A tryptophan on a β-strand, flanked in sequence by arginines, marked the binding site on the putative Nudix hydrolase NudL from Rhodobacterales. A 77-residue helical minibinder was modified against this site in rounds, each applying a set of swaps to the working design, the best obtained up to that point. All structures and binding effects described here were estimated by computation, and only experiments could confirm them.

Target sequence: MLQDKTPQQIIQLVEHRLSGAPLAASSDFDLNAEVKARLSPDRRLRDAAVLCPLVERDGRLNVMLTRRSPRLKSHPGQVAFPGGKVDAGDRDAEAAALREAREEVGLPTESARMLGSFAPHETVTGFRVQPFVAHITKPFTPVPEVAEVAEVFEVPLDFLLDPANRQIHGRRWQGVERRYYAIPYGPYYIWGATARMLTMLGALLDAD

Starting binder sequence: MEFDFEKFEDLDLDNEEDFYEAMDILGDMIEENGITIDEMIEMIDEYAEKLKKNYGDEKKDVIESMADLKIAALLLR

Predicted starting complex, target first:
């Protein structure tokens, strides 16, 4: 898929696919459809936006991700895209994604060329998340906002989108297993909403 | 019977990792006390109403988080 392409070719492919026909929305319930049936069909979702920042490194593209600061000592901190709630002051979801990236990792807005967005994602936490993809065209040094972000790191794009690196894991409540996508990467564990959105990006780029 | 819903105040239920921790805690409470999920939801509602009556806007954020806790309880079914 991406192995024989330059960063510029990948960026052009991404931009082209983001401008095309939309994929169906994804959700945290995609592997457990019966679980969602327990919620009101009229459940109102709050708007959020995330940024998938593509960074050039030595002839390849990486995705910049965060490890969230954990509340509980035993928790490792969830890997997530930069992002958050759409505030009343945001012009739109894209502006929210850029504001959150600036606040959380220090990404200057002028360093990001927005390539577009892909299918929204419904989280178990009641958000409708709009994911945006950006090409980082100017170098910057990430500055984690330490109350919320423990670490900023990069993962090769081709690793994240390779189905061979994708697993299905589960947790059990009340005797019922609930499944989710996971992408282990060294000491990092990408799972849940973030992993699912990465599978959607992969599907978009694989579409022929 | 009264449950310690204050333990959920240290969690951010907008956060996926914390939301699943809340589901773990609720699941344990349900099993330990032999109640149904619907009964737990009623207790969450009663706690939220008690906070509203006793504190009003002073505990607005806690009251709003009880709605998210109800969603976590509904997903345990």
């Amino acid at each position: 898929m991406l192995q024989d392409k330059t960063p510029q070719q990948i960026i052009q492919l991404v931009e082209h696919r983001l401008s095309g026909a939309p994929l169906a929305a994804s959700s945290d319930f995609d592997l457990n459809a019966e679980v969602k049936a327990r919620l009101s069909p009229d459940r109102r979702l709050r708007d959020a936006a995330v940024l998938c920042p593509l960074v050039e490194r030595d002839g390849r593209l990486n995705v910049m991700l965060t490890r969230r600061s954990p509340r509980l000592k035993s928790h490792p901190g969830q890997v997530a895209f930069p992002g958050g709630k759409v505030d009343a002051g945001d012009r739109d979801a894209e502006a929210a994604a850029l504001r959150e990236a600036r606040e959380e990792v220090g990404l200057p807005t002028e360093s990001a060329r927005m390539l577009g967005s892909f299918a929204p994602h419904e989280t178990v936490t009641g958000f409708r998340v709009q994911p945006f993809v950006a090409h980082i065209t100017k170098p910057f040094t990430p500055v984690p906002e330490v109350a919320e972000v423990a670490e900023v790191f990069e993962v090769p794009l081709d690793f994240l989108l390779d189905p061979a690196n994708r697993q299905i894991h589960g947790r059990r409540w009340q005797g019922v297993e609930r499944r989710y996508y996971a992408i282990p990467y060294g000491p990092y564990y990408i799972w849940g909403a973030t992993a699912r959105m990465l599978t959607m990006l992969g599907a978009l780029l694989d579409a022929d | 019977m009264e449950f310690d819903f204050e333990k959920f105040e240290d969690l951010d239920l907008d956060n996926e990792e914390d939301f699943y921790e809340a589901m773990d805690i609720l699941g344990d409470m349900i099993e330990e006390n032999g109640i149904t999920i619907d009964e737990m939801i009623e207790m969450i509602d009663e706690y939220a109403e008690k906070l509203k009556k006793n504190y009003g806007d002073e505990k607005k954020d806690v009251i709003e988080s009880m709605a998210d806790l109800k969603i976590a309880a509904l997903l345990l079914r």

That tryptophan, the target's Trp173, lay against Tyr20, Met23 and Asp24 of the binder's second helix and Leu76 of its fourth. The binder's Asp14, in a loop, formed salt bridges with the target's Arg46 and Lys85. The binder's Glu16 hydrogen-bonded to the target's Gln78 and Ala193 backbone, although it sat near the like charge of the target's Asp28.

Round 1 introduced M23A, L75Y and R77Q, and the variant was predicted to perform worse against the target than the starting design. The binder's Ala23 still touched the target's Trp173. In the fourth helix, Tyr75 exchanged leucine's contact with the target's Leu39 for a broader patch including Phe29, Val35 and Trp173, while the terminal Gln77 hydrogen-bonded to the target's Arg38. However, the binder's Glu17 lost its hydrogen bonds with the target's Gln78, which may have outweighed these gains.

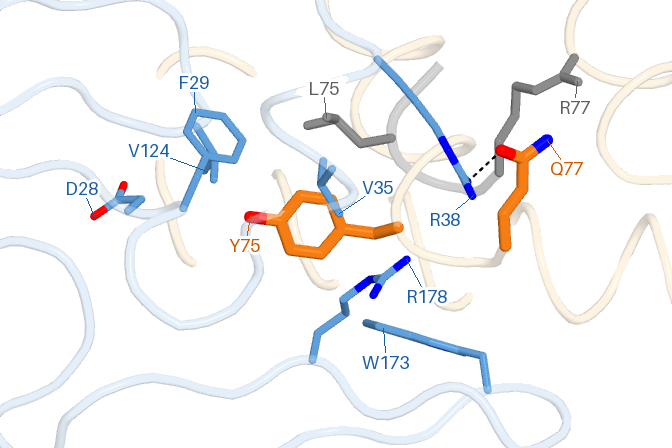
L75Y and R77Q near the target's Phe29, Val35, Arg38 and Trp173, with old side chains in gray, new ones in orange and target residues in blue. Throughout, dashed lines are the polar contacts of just the one model drawn; the text counts only contacts that most of the models share.

In round 2, M23W, E64D and I71K produced tighter predicted binding. The binder's Trp23 lay against the target's Arg178, where methionine had touched Trp173, and an indole beside a guanidinium group can offer a favorable cation–π interaction. In the fourth helix, position 64 made no lasting target contact before or after, and Lys71 gave up isoleucine's contact with the target's Leu39. Trp23 was thus the most plausible source of the gain, though it was not tested alone. All three swaps entered the working design.

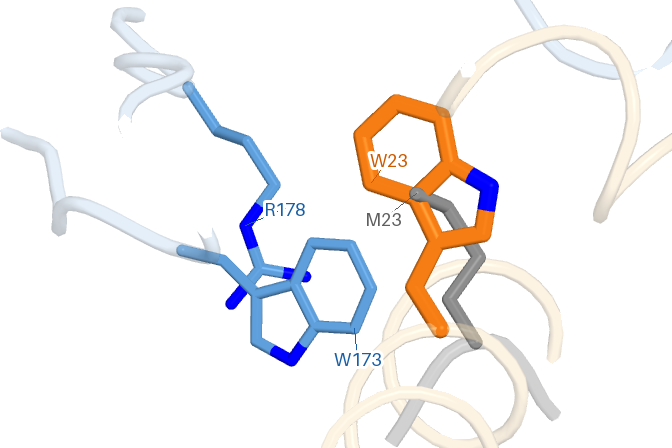
M23W beside the target's Trp173 and Arg178.

The round 3 binder, with D14F and R77G, was predicted to underperform the working design by a wide margin. The binder's Phe14 settled among the target's Ala48, Val50, Phe127 and Val129, but could not form aspartate's salt bridges with Arg46 and Lys85. The binder's Gly77 no longer held the target's Arg38, and the whole pose shifted. The new hydrophobic contacts seemed a poor substitute for the lost charge pairing.

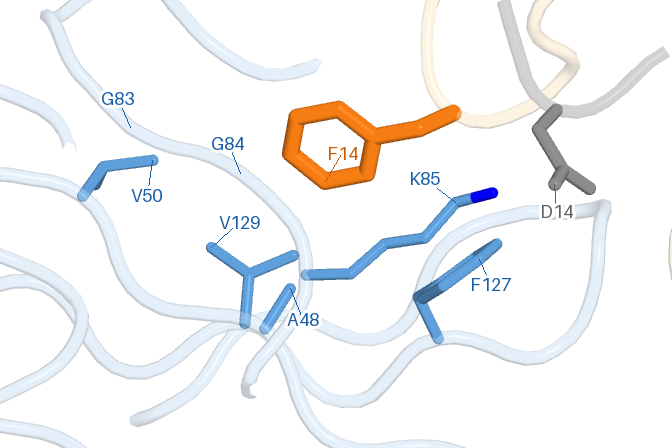
D14F among the target's Ala48, Val50, Lys85, Phe127 and Val129.

Round 4 combined E16D, E17F and L76F, and the variant was classed as strongly affinity-lowering in the predictions. The binder's shorter Asp16 lost its bonds to the target's Gln78 and Ala193 and turned to Thr125, yet remained near the negative Asp28. Phe17 left the target's His75 and Gly77 for Gln78, Val79 and Trp191, and the binder's Phe76 left Trp173 for the target's Val35 and Val176. Retaining the acid at position 16 was apparently insufficient, although any of these rearrangements could have been costly.

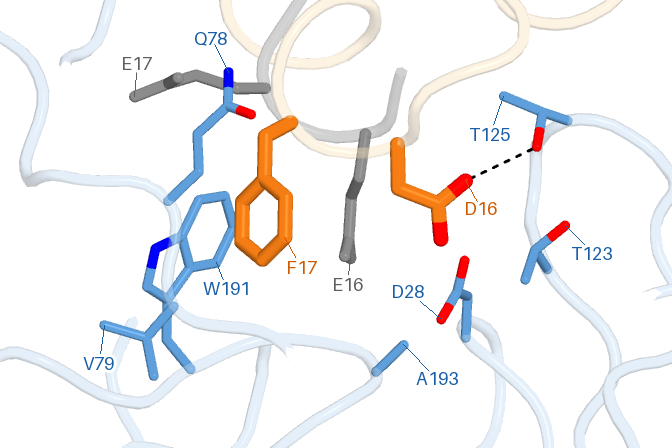
E16D and E17F near the target's Asp28, Gln78, Thr125 and Trp191.

Computed scoring of L11F and D18N in round 5 placed the variant far below the working design. Previously, the binder's loop residue Leu11 had rested on the target's Leu72, and its helical Asp18 had hydrogen-bonded to the target's His75. Added bulk and a lost charge might have disturbed these contacts, but no reliable pose emerged to show how.

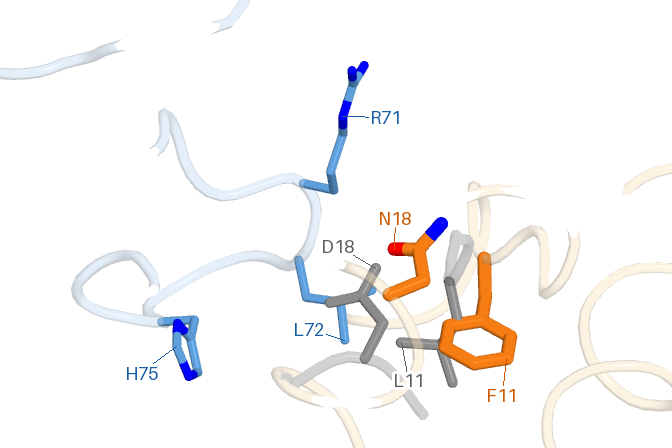
D18N and L11F with the target's Arg71, Leu72 and His75.

After L13I, E16Y and D24P in round 6, the binder was expected to hold the target much more loosely than the working design did. The pose moved, with the binder's Tyr16 abandoning glutamate's hydrogen bonds for the hydrophobic patch around the target's Val50 and Phe127. Pro24 could not keep aspartate's salt bridges to the target's Arg171 and Arg178, and, lacking a backbone amide hydrogen, probably strained the second helix. The closer fit of Ile13 against the target's Thr125 did not compensate.

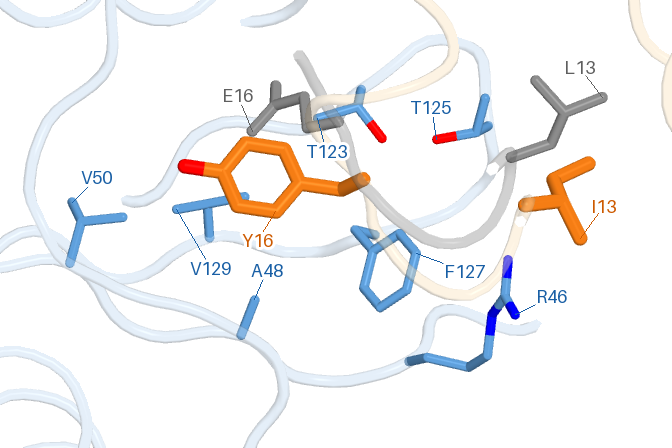
E16Y and L13I near the target's Val50, Thr125 and Phe127, with the old binder laid onto the new pose.

Round 7 introduced Y20R and L76E, and the modelled variant performed far worse than the working design. No trustworthy pose was obtained. Both swaps put charges where the binder had met nonpolar surface, Tyr20 against the target's Val124 and Trp191, and Leu76 against its Trp173. An arginine at position 20 might also have been repelled by the target's Arg171 and Arg178.

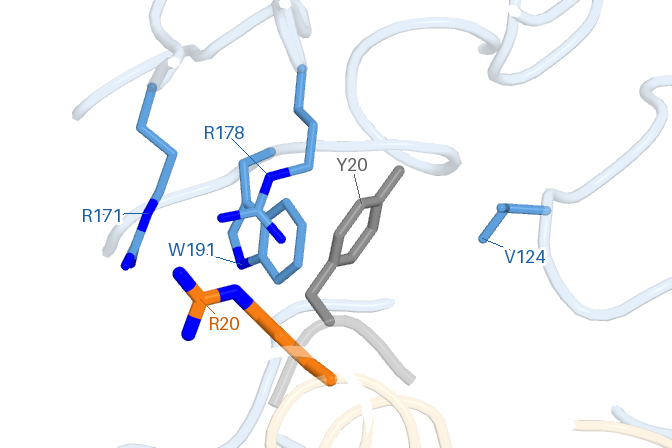
Y20R near the target's Val124, Arg171, Arg178 and Trp191, with the variant laid onto the earlier design's pose.

In round 8, D12E, D14W and E16Y gave much weaker predicted binding. The binder's Asp12 had touched the target's Arg71, and lengthening it was chemically mild. The other swaps replaced with large rings the acids that had engaged the target's Arg46, Lys85 and Gln78. The complex could not be modelled with confidence, but the result echoed rounds 3 and 6, which had placed aromatics at those positions.

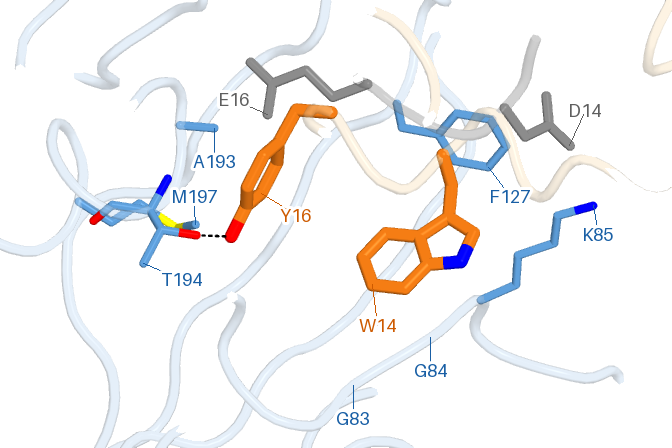
E16Y and D14W near the target's Lys85, Phe127, Ala193 and Met197.

With W23H and G27A, the round 9 binder fell well short of the working design in predicted binding. Histidine offered a smaller, more polar ring than the tryptophan that had covered the target's Arg178. Alanine added a methyl group where the binder's Gly27 had only grazed the target's Trp173 and Gln174. Without a dependable pose, lost stacking and crowding both remained conjectures.

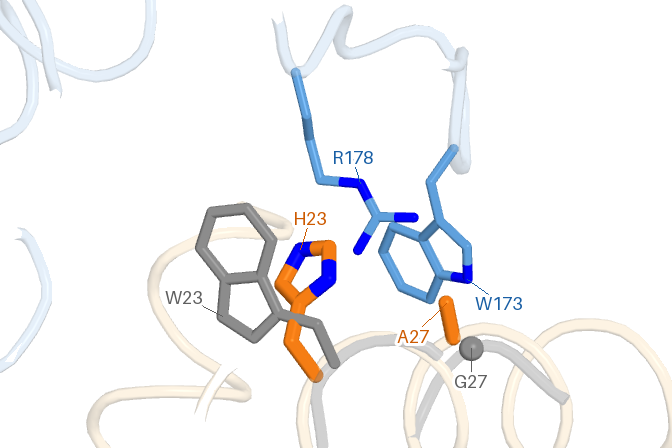
W23H and G27A beside the target's Trp173 and Arg178, with the variant laid onto the earlier design's pose.

The round 10 variant, carrying E16Q and L76Y, was computed to be sharply affinity-lowering. The binder's Gln16 replaced the like-charge approach to the target's Asp28 with a hydrogen bond and kept bonds to Gln78 and Ala193. Tyr76 retained the target's Trp173 and also reached Val35, Val176 and Arg178. Although the binder's Asp10 lost a backbone bond to the target's Arg71, these largely favorable-looking contacts did not explain so large a decline.

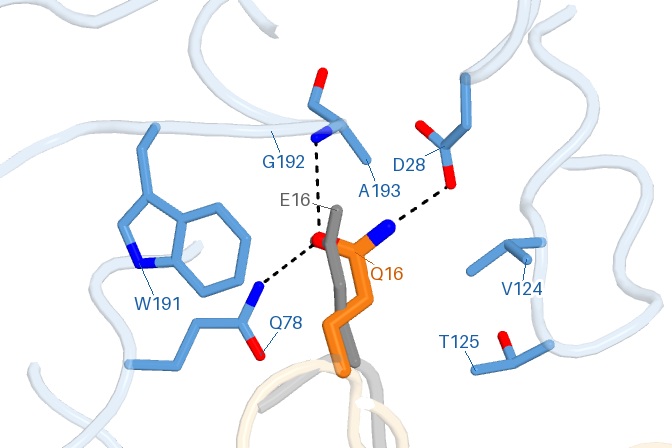
E16Q among the target's Asp28, Gln78, Trp191 and Ala193.

For F19Y and G27L in round 11, the predictions placed the variant below the working design. In the second helix, Tyr19 touched the target's Val124 and Thr125 just as phenylalanine had. Leu27 pressed on the target's Trp173, while the binder's Leu76 lost that residue and its Leu11 lost the target's Leu72. The larger side chain at position 27 may have displaced an existing contact.

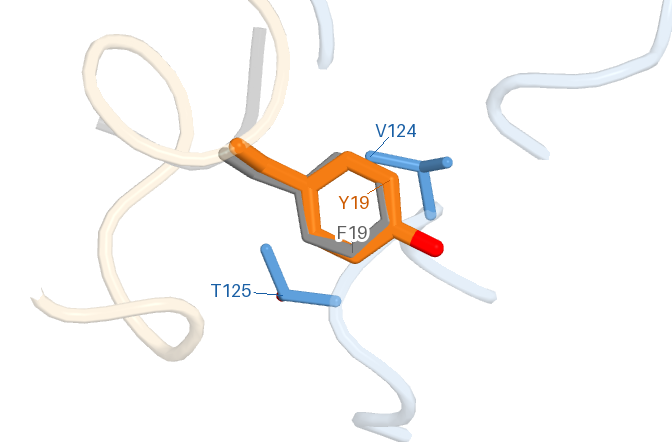
F19Y against the target's Val124 and Thr125.

After N15S and Y20F in round 12, the binder was predicted to hold the target more tightly than the working design did. The loop residue Ser15, like asparagine, only brushed the target's Thr125. Phe20 lay against the target's Trp173 and Trp191, whereas tyrosine had touched Val124 and Trp191. Removing the hydroxyl plausibly suited the ring to this aromatic surface, although the swaps were not separated. The binder's Glu21 also regained contact with the target's Leu72, and its Leu75 a backbone bond to Arg178. Both swaps were carried forward.

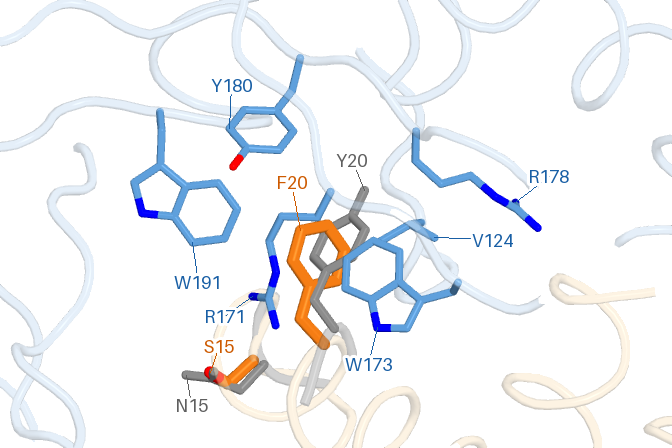
Y20F and N15S, shown with the target's Val124, Trp173 and Trp191.

Round 13 introduced F20L and D24E, and the variant performed far worse than the working design in the computed comparison. The binder's Leu20 kept the target's Trp191 but no longer reached Trp173. Glu24 preserved the salt bridge to the target's Arg171 but lost aspartate's hydrogen bond to Trp173, from which the binder's Trp23 also withdrew. These conservative swaps therefore seemed to act together in loosening the hold on that tryptophan.

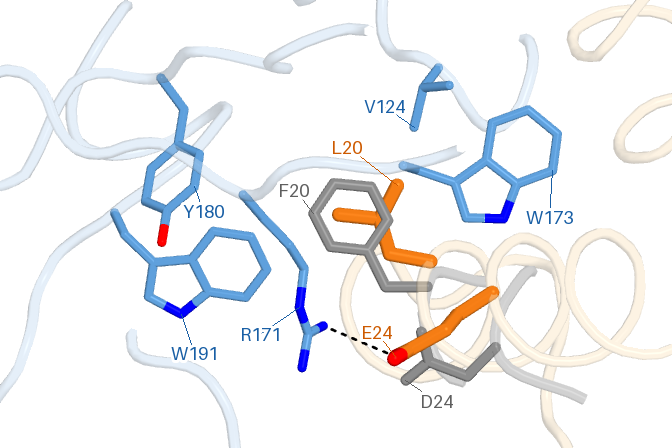
F20L and D24E near the target's Arg171, Trp173 and Trp191.

In round 14, K71V, L75Y and R77Q produced much weaker predicted binding. The binder's Val71 met the target's Phe29 and Leu39, where lysine had made no lasting contact. Tyr75 extended beyond leucine's contact with the target's Val124 to Phe29 and Val35, and Gln77 again bonded to Arg38. Meanwhile, the binder's Phe20 lost the target's Trp173, and Trp23 lost Val124 and Arg178. As in round 1, gains at the binder's C-terminal end appeared to come at the second helix's expense.

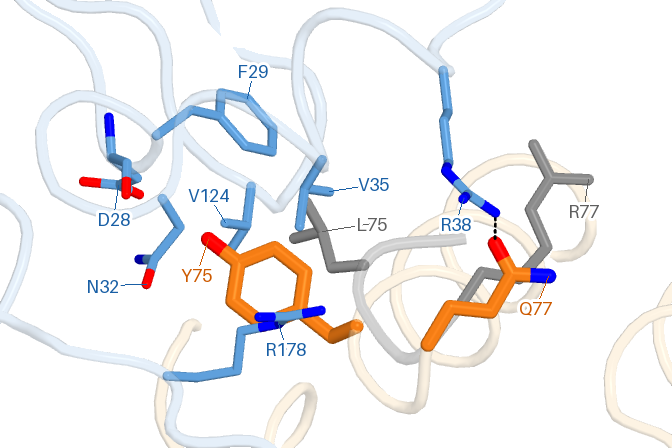
L75Y and R77Q near the target's Phe29, Val35, Arg38 and Arg178, with the old binder laid onto the new pose.

The round 15 binder, with E17M, K71V and L75Y, was predicted to underperform the working design severely. Methionine removed the carboxylate of the binder's Glu17, which had lain on the target's His75 and hydrogen-bonded to its Gly77 backbone. The other swaps repeated those of round 14. No credible pose was found, so their contributions remained unresolved.

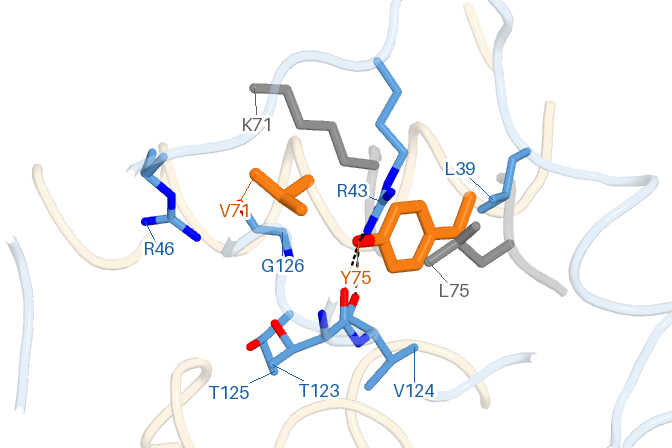
L75Y and K71V with the target's Leu39, Arg43, Arg46 and Val124.

The best design overall was that of round 12, carrying N15S, Y20F, M23W, E64D and I71K. Its interface was modelled with confidence, and its predicted binding was far better than that of the starting design.

Final binder sequence: MEFDFEKFEDLDLDSEEDFFEAWDILGDMIEENGITIDEMIEMIDEYAEKLKKNYGDEKKDVIDSMADLKKAALLLR

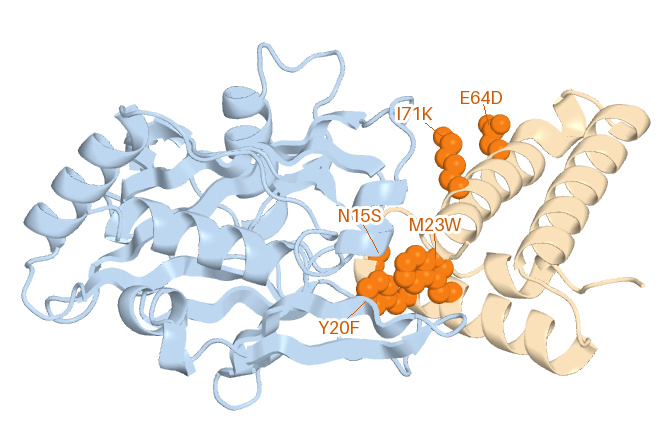
The final complex, with the target in pale blue, the binder in pale orange and side chains differing from the start as orange spheres.

Because swaps were always combined, preferences at single positions remained inferences. The predictions favored a binder whose second helix presented an aromatic face: phenylalanine at position 20 against the target's Trp173 and Trp191, tryptophan at 23 against Val124, Trp173 and Arg178, and phenylalanine at 19 against Val124 and Thr125. Around this face they favored acids of the original length, with the binder's Asp14 meeting the target's Arg46 and Lys85, Glu16 meeting Gln78 and Ala193, Glu17 and Asp18 meeting His75, and Asp24 meeting Arg171 and Trp173. Glycine at binder position 27 and leucines at 75 and 76 completed the preferred surface. The predictions argued against exchanging the acids for hydrophobic residues, shrinking or charging the aromatic positions, introducing proline into the second helix, and enlarging the fourth helix's leucines, even where doing so added contacts.